# A minibinder against a putative zinc protease domain

The target is a putative ATP-dependent zinc protease domain-containing protein from the PVC group of bacteria, possibly represented here by a single domain. The site combines arginine-rich strands with neighboring loops that offer aromatic and proline side chains.

Target sequence: MPEPTHQLITIGWREYVALPEWGITRLRAKIDTGARTSAIDVPEIEELPDDRIRFEVVLNHGPRRRARIVEADVVRTTKVKPSTGEKQERIVCQTPMILAGQTTSIEISLVCRRRMQSRMLVGRSALAEHFLVDAARTFLHPPASGVRP

Starting binder, 64 residues: NDAEEREFLKVVRELLYYAKKFPEDASKYYEAIDRLSESTNARRLEQGLELVDDEEPIDEFLRQ

In silico complex, binder last:
């Protein structure tokens, strides 16, 4: 007898996501099945009291810089020391993500990189039980008109 | 002063217009925007030029 059917939603290997508790209504993300944990590139991270952090998510390349300032609780920290001797923190936060109309709570690792625009990667833990990835397509769930950024 | 950027933005806005007009094909228009942005910026990076930005016209479009 078949188990109850779970309908997985097909997404492209690039999609827009929202991070509503971070005030981000639209952010272009890539799907990365090679990673367990989702990640987002940020230019820098400021430590705050009580295991909180502040960082900036940069939403565009253009000269009119659009960014969101985020303050979040730290779920955990992993410290990695590159061969150059400089320490690098891997800070993980937890926040709701909206992708293809599905709201799920995800863990997301912050990666400090000197990039003009923030990148988000969606890892396996955010995909499991919710999504199938079509490696040949993108933006199968494009933004709806009328959504304010 | 940057003619390539102006033409790029014009094409992106046109694709967004068609995405609104033909919502059943919106995925194809967003894919086309993404491909155009990627190919344009690959060339501009190689030439040491500032990158073009499709996010502002998309934000403008979505505010309508």
């Amino acid at each position: 007898m078949p188990e109850p059917t779970h309908q997985l939603i097909t997404i492209g290997w690039r999609e827009y996501v929202a991070l509503p508790e971070w005030g981000i209504t639209r952010l272009r993300a890539k799907i990365d099945t090679g990673a367990r944990t989702s990640a987002i590139d940020v230019p820098e991270i400021e430590e705050l009291p009580d295991d909180r952090i502040r960082f900036e998510v940069v939403l565009n390349h253009g000269p009119r810089r659009r960014a969101r300032i985020v303050e979040a609780d730290v779920v955990r920290t992993t410290k990695v020391k590159p061969s150059t001797g400089e320490k690098q923190e891997r800070i993980v936060c937890q926040t709701p993500m909206i992708l293809a109309g599905q709201t799920t709570s995800i863990e997301i690792s912050l990666v400090c990189r000197r990039r003009m625009q923030s990148r988000m990667l969606v890892g396996r833990s955010a995909l499991a039980e919710h999504f199938l990835v079509d490696a040949a397509r993108t933006f199968l769930h494009p933004p709806a008109s009328g959504v304010r950024p | 002063n940057d003619a390539e950027e102006r033409e790029f933005l014009k094409v992106v806005r046109e694709l967004l217009y068609y995405a609104k007009k033909f919502p059943e094909d919106a995925s194809k228009y967003y894919e086309a925007i993404d491909r155009l942005s990627e190919s344009t910026n690959a060339r501009r990076l190689e030439q040491g030029l500032e990158l073009v930005d499709d996010e502002e016209p998309i934000d403008e479009f979505l505010r309508q």

All structures and changes in binding here are predicted, not measured. Mutations are always in the binder, and each variant is compared with the parent sequence, the best design so far.

## Helix 2 and the loops

Computationally, the binder carrying valine in place of Ser27, threonine in place of Glu56 and valine in place of Gln64 binds far less favorably than the parent sequence. Ser27 hydrogen-bonds to the target backbone at Thr138 and Phe139, Glu56 pairs with target Arg64, and Gln64 only grazes the target. Losing the hydroxyl or the charge could matter, but the variant has no reliable pose to inspect.

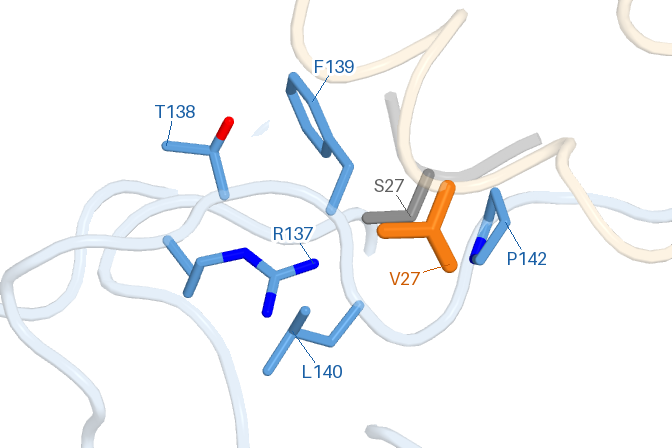
Valine in place of Ser27 near target Thr138 and Phe139, with the old side chain gray, the new one orange and the target blue. Throughout, dashed lines are the polar contacts of just the one model drawn; the text counts only contacts that most of the models share.

If we introduce tyrosine in place of Asp34 and asparagine in place of Leu51, we predict much looser binding. Asp34 forms salt bridges with target Arg14 and Arg28, while Leu51 rests against target His61. The binder cannot be placed confidently, and neither mutation can be blamed alone.

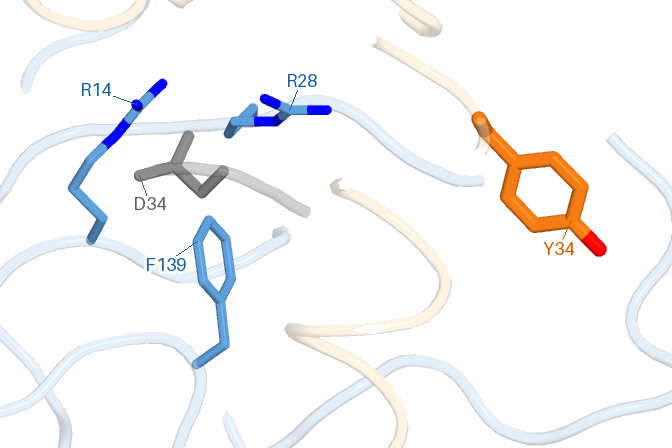
Tyrosine in place of Asp34, overlaid on the parent pose near target Arg14, Arg28 and Phe139.

Next to the parent sequence, the variant with serine in place of Asp54 and lysine in place of Leu62 is predicted to bind far worse, with an uncertain pose. Serine cannot keep Asp54's salt bridge to target Arg28. Leu62 lies against target Arg26 and Pro143, where lysine's positive charge may be unwelcome.

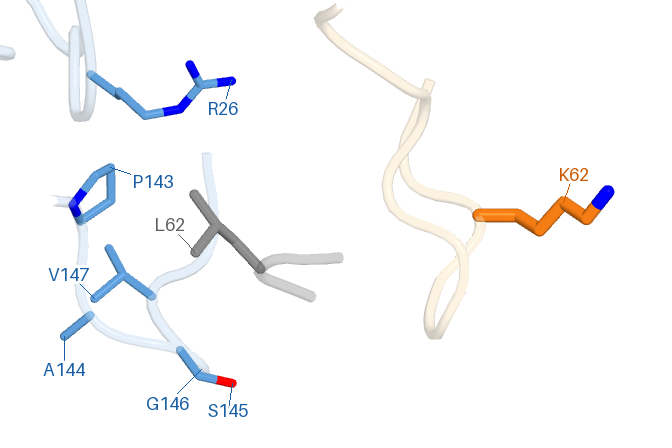
Lysine in place of Leu62, overlaid on the parent pose near target Arg26 and Pro143.

The binder carrying alanine in place of Asp54 and leucine in place of Arg63 compares very unfavorably in the calculation and finds no dependable pose. Arg63 only brushes target Arg148, so the missing acid opposite target Arg28 is the more obvious suspect.

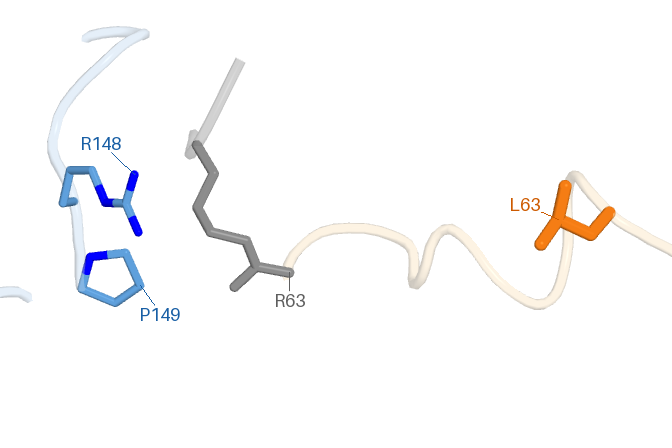
Leucine in place of Arg63, overlaid on the parent pose near target Arg148 and Pro149.

## Helix 3 and its neighbors

With leucine in place of Asp54 and histidine in place of Ile58, we expect much looser binding. The acid is gone again, and a polar ring replaces the hydrocarbon lying against target Arg26. Without a trustworthy pose, either remains a possible cause.

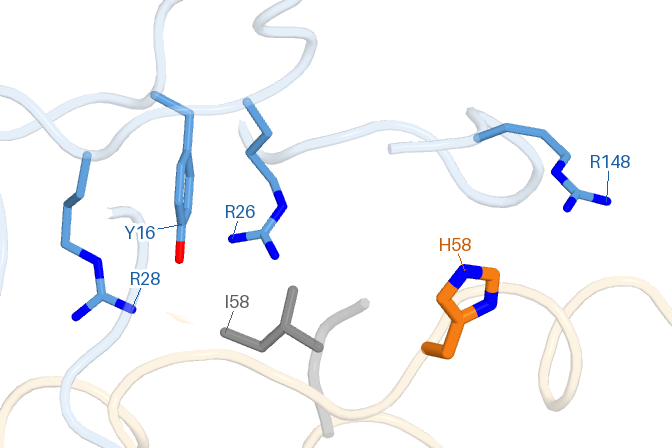
Histidine in place of Ile58, overlaid on the parent pose near target Tyr16, Arg26 and Arg28.

The variant with leucine in place of both Glu56 and Ile58 is modelled to bind far worse than its parent, with no settled pose. Position 56 gives up the charge that pairs with target Arg64. Position 58 stays hydrophobic, though different branching may fit target Arg26 less well.

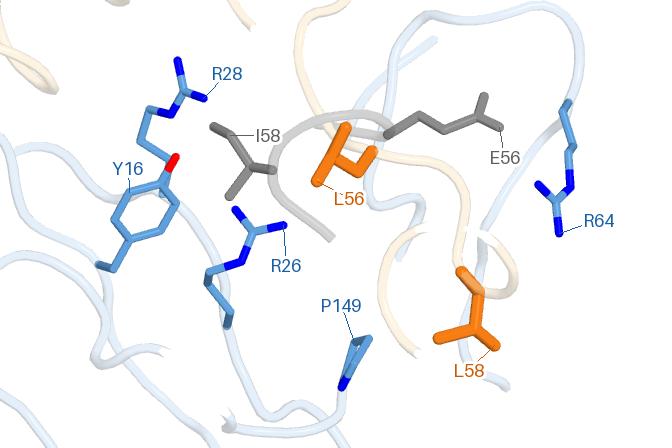
Leucine in place of Ile58 and Glu56, overlaid on the parent pose near target Arg26 and Arg64.

Computationally, the binder carrying threonine in place of Asp34, valine in place of Ile58 and leucine in place of Phe61 binds much less favorably, and its placement is unclear. Threonine offers target Arg14 and Arg28 neither a charge nor a broad surface. Valine has less reach toward target Arg26, while Phe61 only skims target Ser145 in the parent.

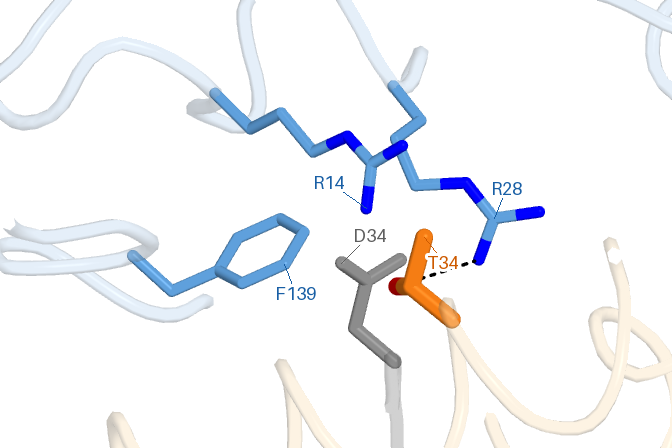
Threonine in place of Asp34 near target Arg14, Arg28 and Phe139.

If we introduce phenylalanine in place of Tyr30 and arginine in place of Glu31, predicted binding loosens greatly and the pose becomes unreliable. Tyr30 nestles among target Tyr16, Phe139, Pro142 and Pro143, and phenylalanine keeps its ring but not its hydroxyl. Glu31 makes little contact, yet reversing its charge near target Arg137 could be costly.

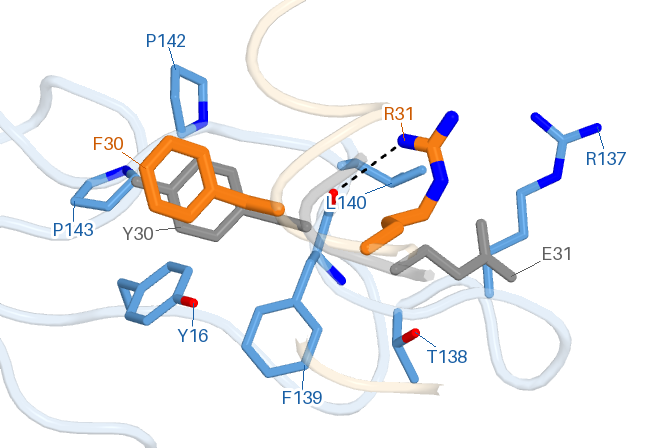
Phenylalanine in place of Tyr30 and arginine in place of Glu31 near target Tyr16, Arg137 and Phe139.

Next to the parent sequence, the variant with glutamate in place of Asp54 and asparagine in place of Leu62 is predicted to bind far worse. No credible pose emerges. Position 54 keeps its charge, so suspicion falls on losing leucine's nonpolar contact with target Arg26 and Pro143.

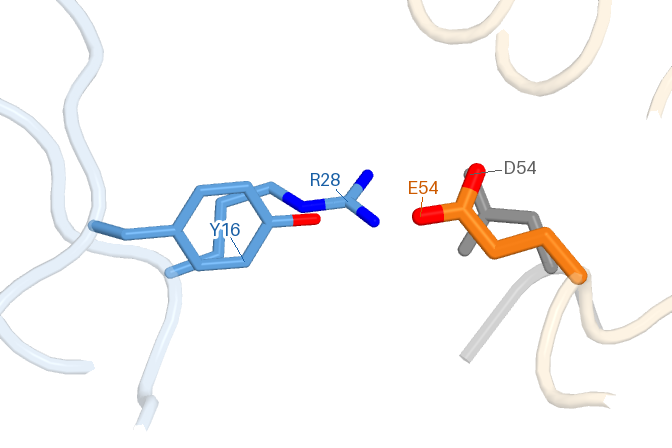
Glutamate in place of Asp54, overlaid on the parent pose near target Tyr16 and Arg28.

The binder carrying tyrosine in place of both Asp53 and Asp59 compares very unfavorably in the model, without a firm pose. Asp53 hydrogen-bonds to target Asn60, and Asp59 forms salt bridges with target Arg26 and Arg66. Bulky neutral rings may substitute poorly for these compact acids.

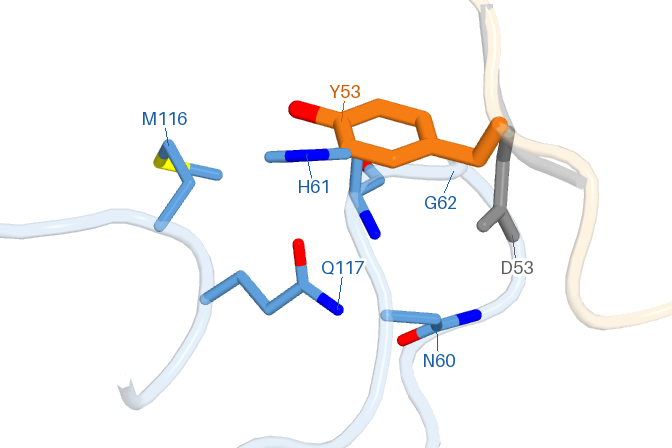
Tyrosine in place of Asp53, overlaid on the parent pose near target Asn60, His61 and Gly62.

## Helix 2 and the interface edges

With aspartate in place of Glu31 and phenylalanine in place of Arg63, we expect much looser binding, and the pose is doubtful. Glu31 only grazes target Thr138 and Phe139, as Arg63 does target Arg148. Such light contacts do not explain the loss.

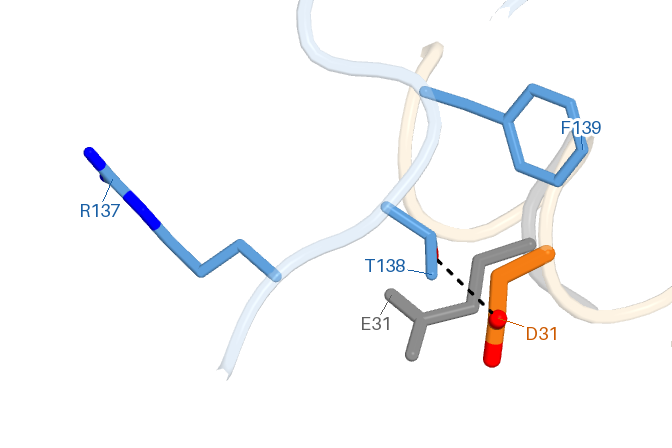
Aspartate in place of Glu31 near target Arg137, Thr138 and Phe139.

The variant with isoleucine in place of Ala26 and leucine in place of Asp53 is computed to bind far worse than its parent and cannot be positioned reliably. Ala26 just reaches target Pro142. Leucine cannot reproduce Asp53's hydrogen bond to target Asn60, a plausible cause, though isoleucine may contribute.

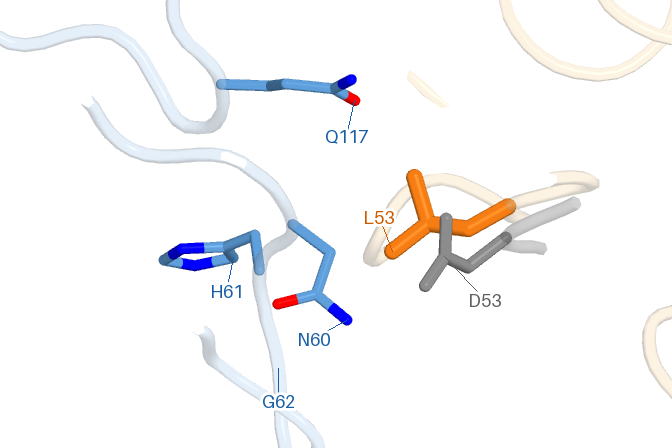
Leucine in place of Asp53 near target Asn60, His61 and Gly62.

Computationally, the binder carrying tyrosine in place of Asp34 and alanine in place of Arg63 binds more favorably than the parent sequence. Tyr34 trades the salt bridges for a hydrogen bond to target Arg14 and packing against target Arg14 and Arg28, keeping contact with target Phe139. An aromatic ring can suit arginine's flat, charged end. Binder Glu31 now pairs with target Arg14 and hydrogen-bonds to target Thr138, while Ala63 makes no lasting contact.

Both mutations enter the parent sequence. The earlier loss with Tyr34 may therefore reflect its companion, Asn51, or the absence of Ala63.

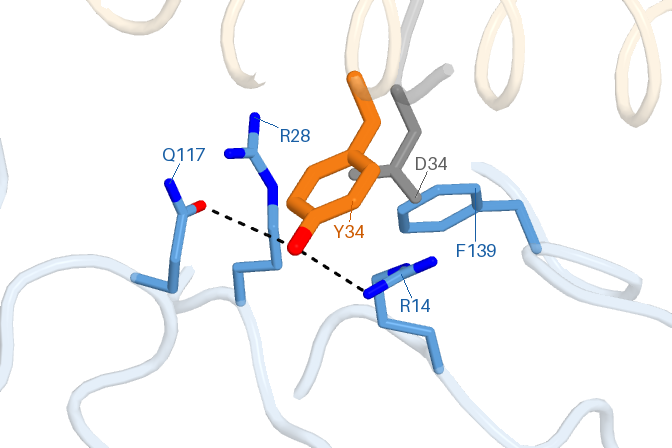
Tyrosine in place of Asp34 near target Arg14, Arg28 and Phe139.

## The loop leading into helix 3

If we introduce glutamine in place of Glu55, arginine in place of Glu56 and valine in place of Ile58, we predict looser binding. Gln55 hydrogen-bonds to the backbone of target Arg26 but loses the salt bridges to target Arg26 and Arg28. Arg56 replaces a salt bridge with positive charge near target Arg64 and Arg66, and Val58 no longer packs against target Arg26. Repulsion and lost packing may both contribute, and the parent sequence stays.

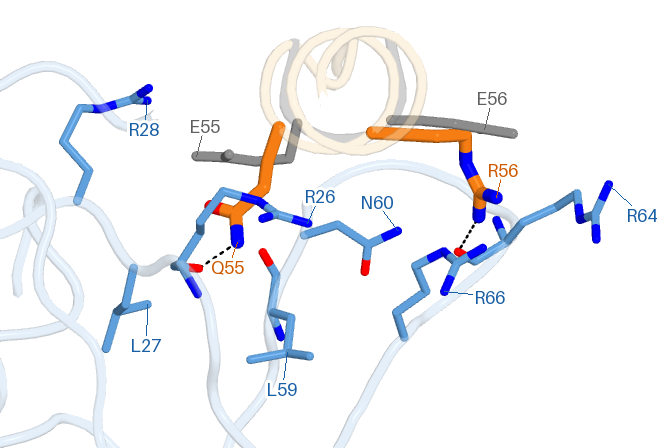
Glutamine in place of Glu55 and arginine in place of Glu56 near target Arg26, Arg28, Arg64 and Arg66.

Next to the parent sequence, the variant with phenylalanine in place of Leu51 and arginine in place of Glu55 is predicted to bind about equally well. Phe51 keeps contact with target His61 and also reaches target Met116. Arg55 loses the salt bridges and approaches target Arg26 and Arg66, but hydrogen-bonds to the former's backbone and packs against the latter. Gains may offset losses, and neither mutation is kept.

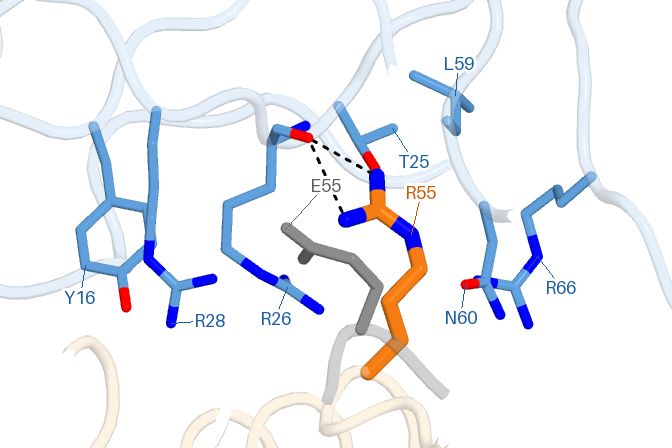
Arginine in place of Glu55 near target Arg26, Arg28 and Arg66.

The binder carrying arginine in place of Lys28 and glutamate in place of Asp54 compares favorably in the calculation. Glu54 retains the salt bridge to target Arg28 and adds a hydrogen bond to target His61, perhaps through its longer reach. Where Lys28 made no steady contact, binder Arg28 lies against target Arg137 despite their like charges. Binder Glu31 shifts its salt bridge from target Arg14 to Arg137, possibly easing that repulsion, and binder Ser27 hydrogen-bonds to the same arginine. Both mutations carry forward, their separate effects unknown.

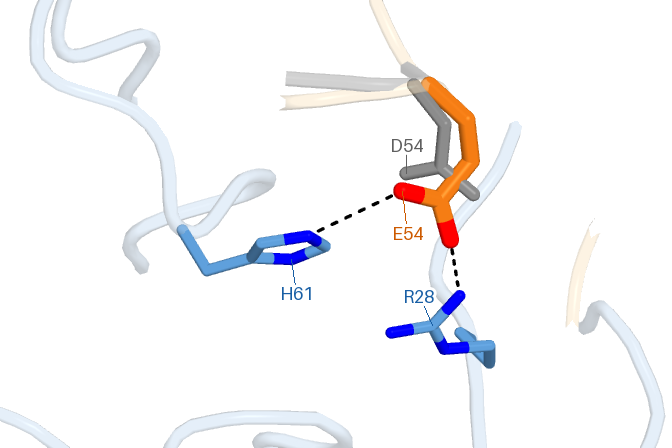
Glutamate in place of Asp54 near target Arg28 and His61.

## The rim beside the target's prolines

With leucine in place of Ala26, histidine in place of Leu45 and glycine in place of Glu50, we expect tighter binding. Leu26 turns a glancing contact into packing against target Pro142 and Ala144, a nonpolar patch that plausibly suits it. Position 45 has no stable target contact before or after, and Gly50 gives up contact with target Pro63, which binder Glu5 picks up. Binder Tyr30 gains a hydrogen bond to the backbone of target Pro143, while binder Glu54 loses its bond to target His61. All three mutations are kept and share the credit.

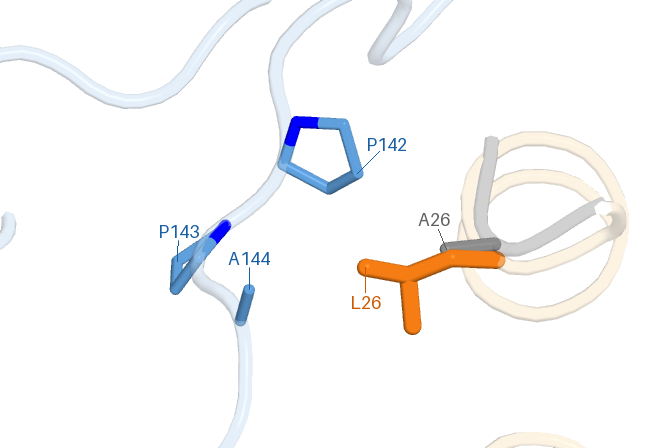
Leucine in place of Ala26 near target Pro142, Pro143 and Ala144.

## What the target wants from a binder

The best design carries Leu26, Arg28, Tyr34, His45, Gly50, Glu54 and Ala63. It has a confidently modelled interface and is predicted to bind far better than the starting binder.

Best sequence: NDAEEREFLKVVRELLYYAKKFPEDLSRYYEAIYRLSESTNARRHEQGLGLVDEEEPIDEFLAQ

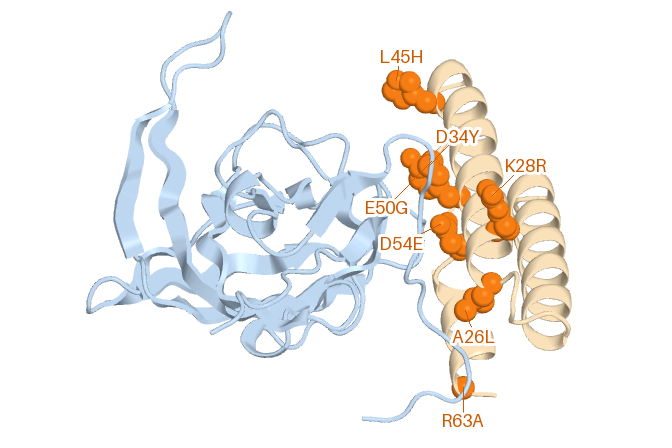
The whole final complex, with the target pale blue, the binder pale orange and side chains that differ from the start as orange spheres.

Along binder helix 2, the predictions favor leucine at 26 and tyrosine at 30 against the target's proline-rich loop, and tyrosine at 34 against target Arg14, Arg28 and Phe139. Binder Ser27, Arg28 and Glu31 gather around target Arg137.

In the binder's loop and helix 3, they favor aspartate at 53 for hydrogen bonding around target Asn60, and acids at 54, 56 and 59 facing target Arg28, Arg64, Arg26 and Arg66. Position 55 appears more tolerant. Binder Ile58 and Leu62 supply nonpolar packing against target Arg26, as Leu51 does against target His61.

The predictions argue against neutralizing the acids at 53, 54, 56 and 59, reshaping Ile58, or making positions 51 and 62 polar. These preferences remain inferences, since every variant combines mutations.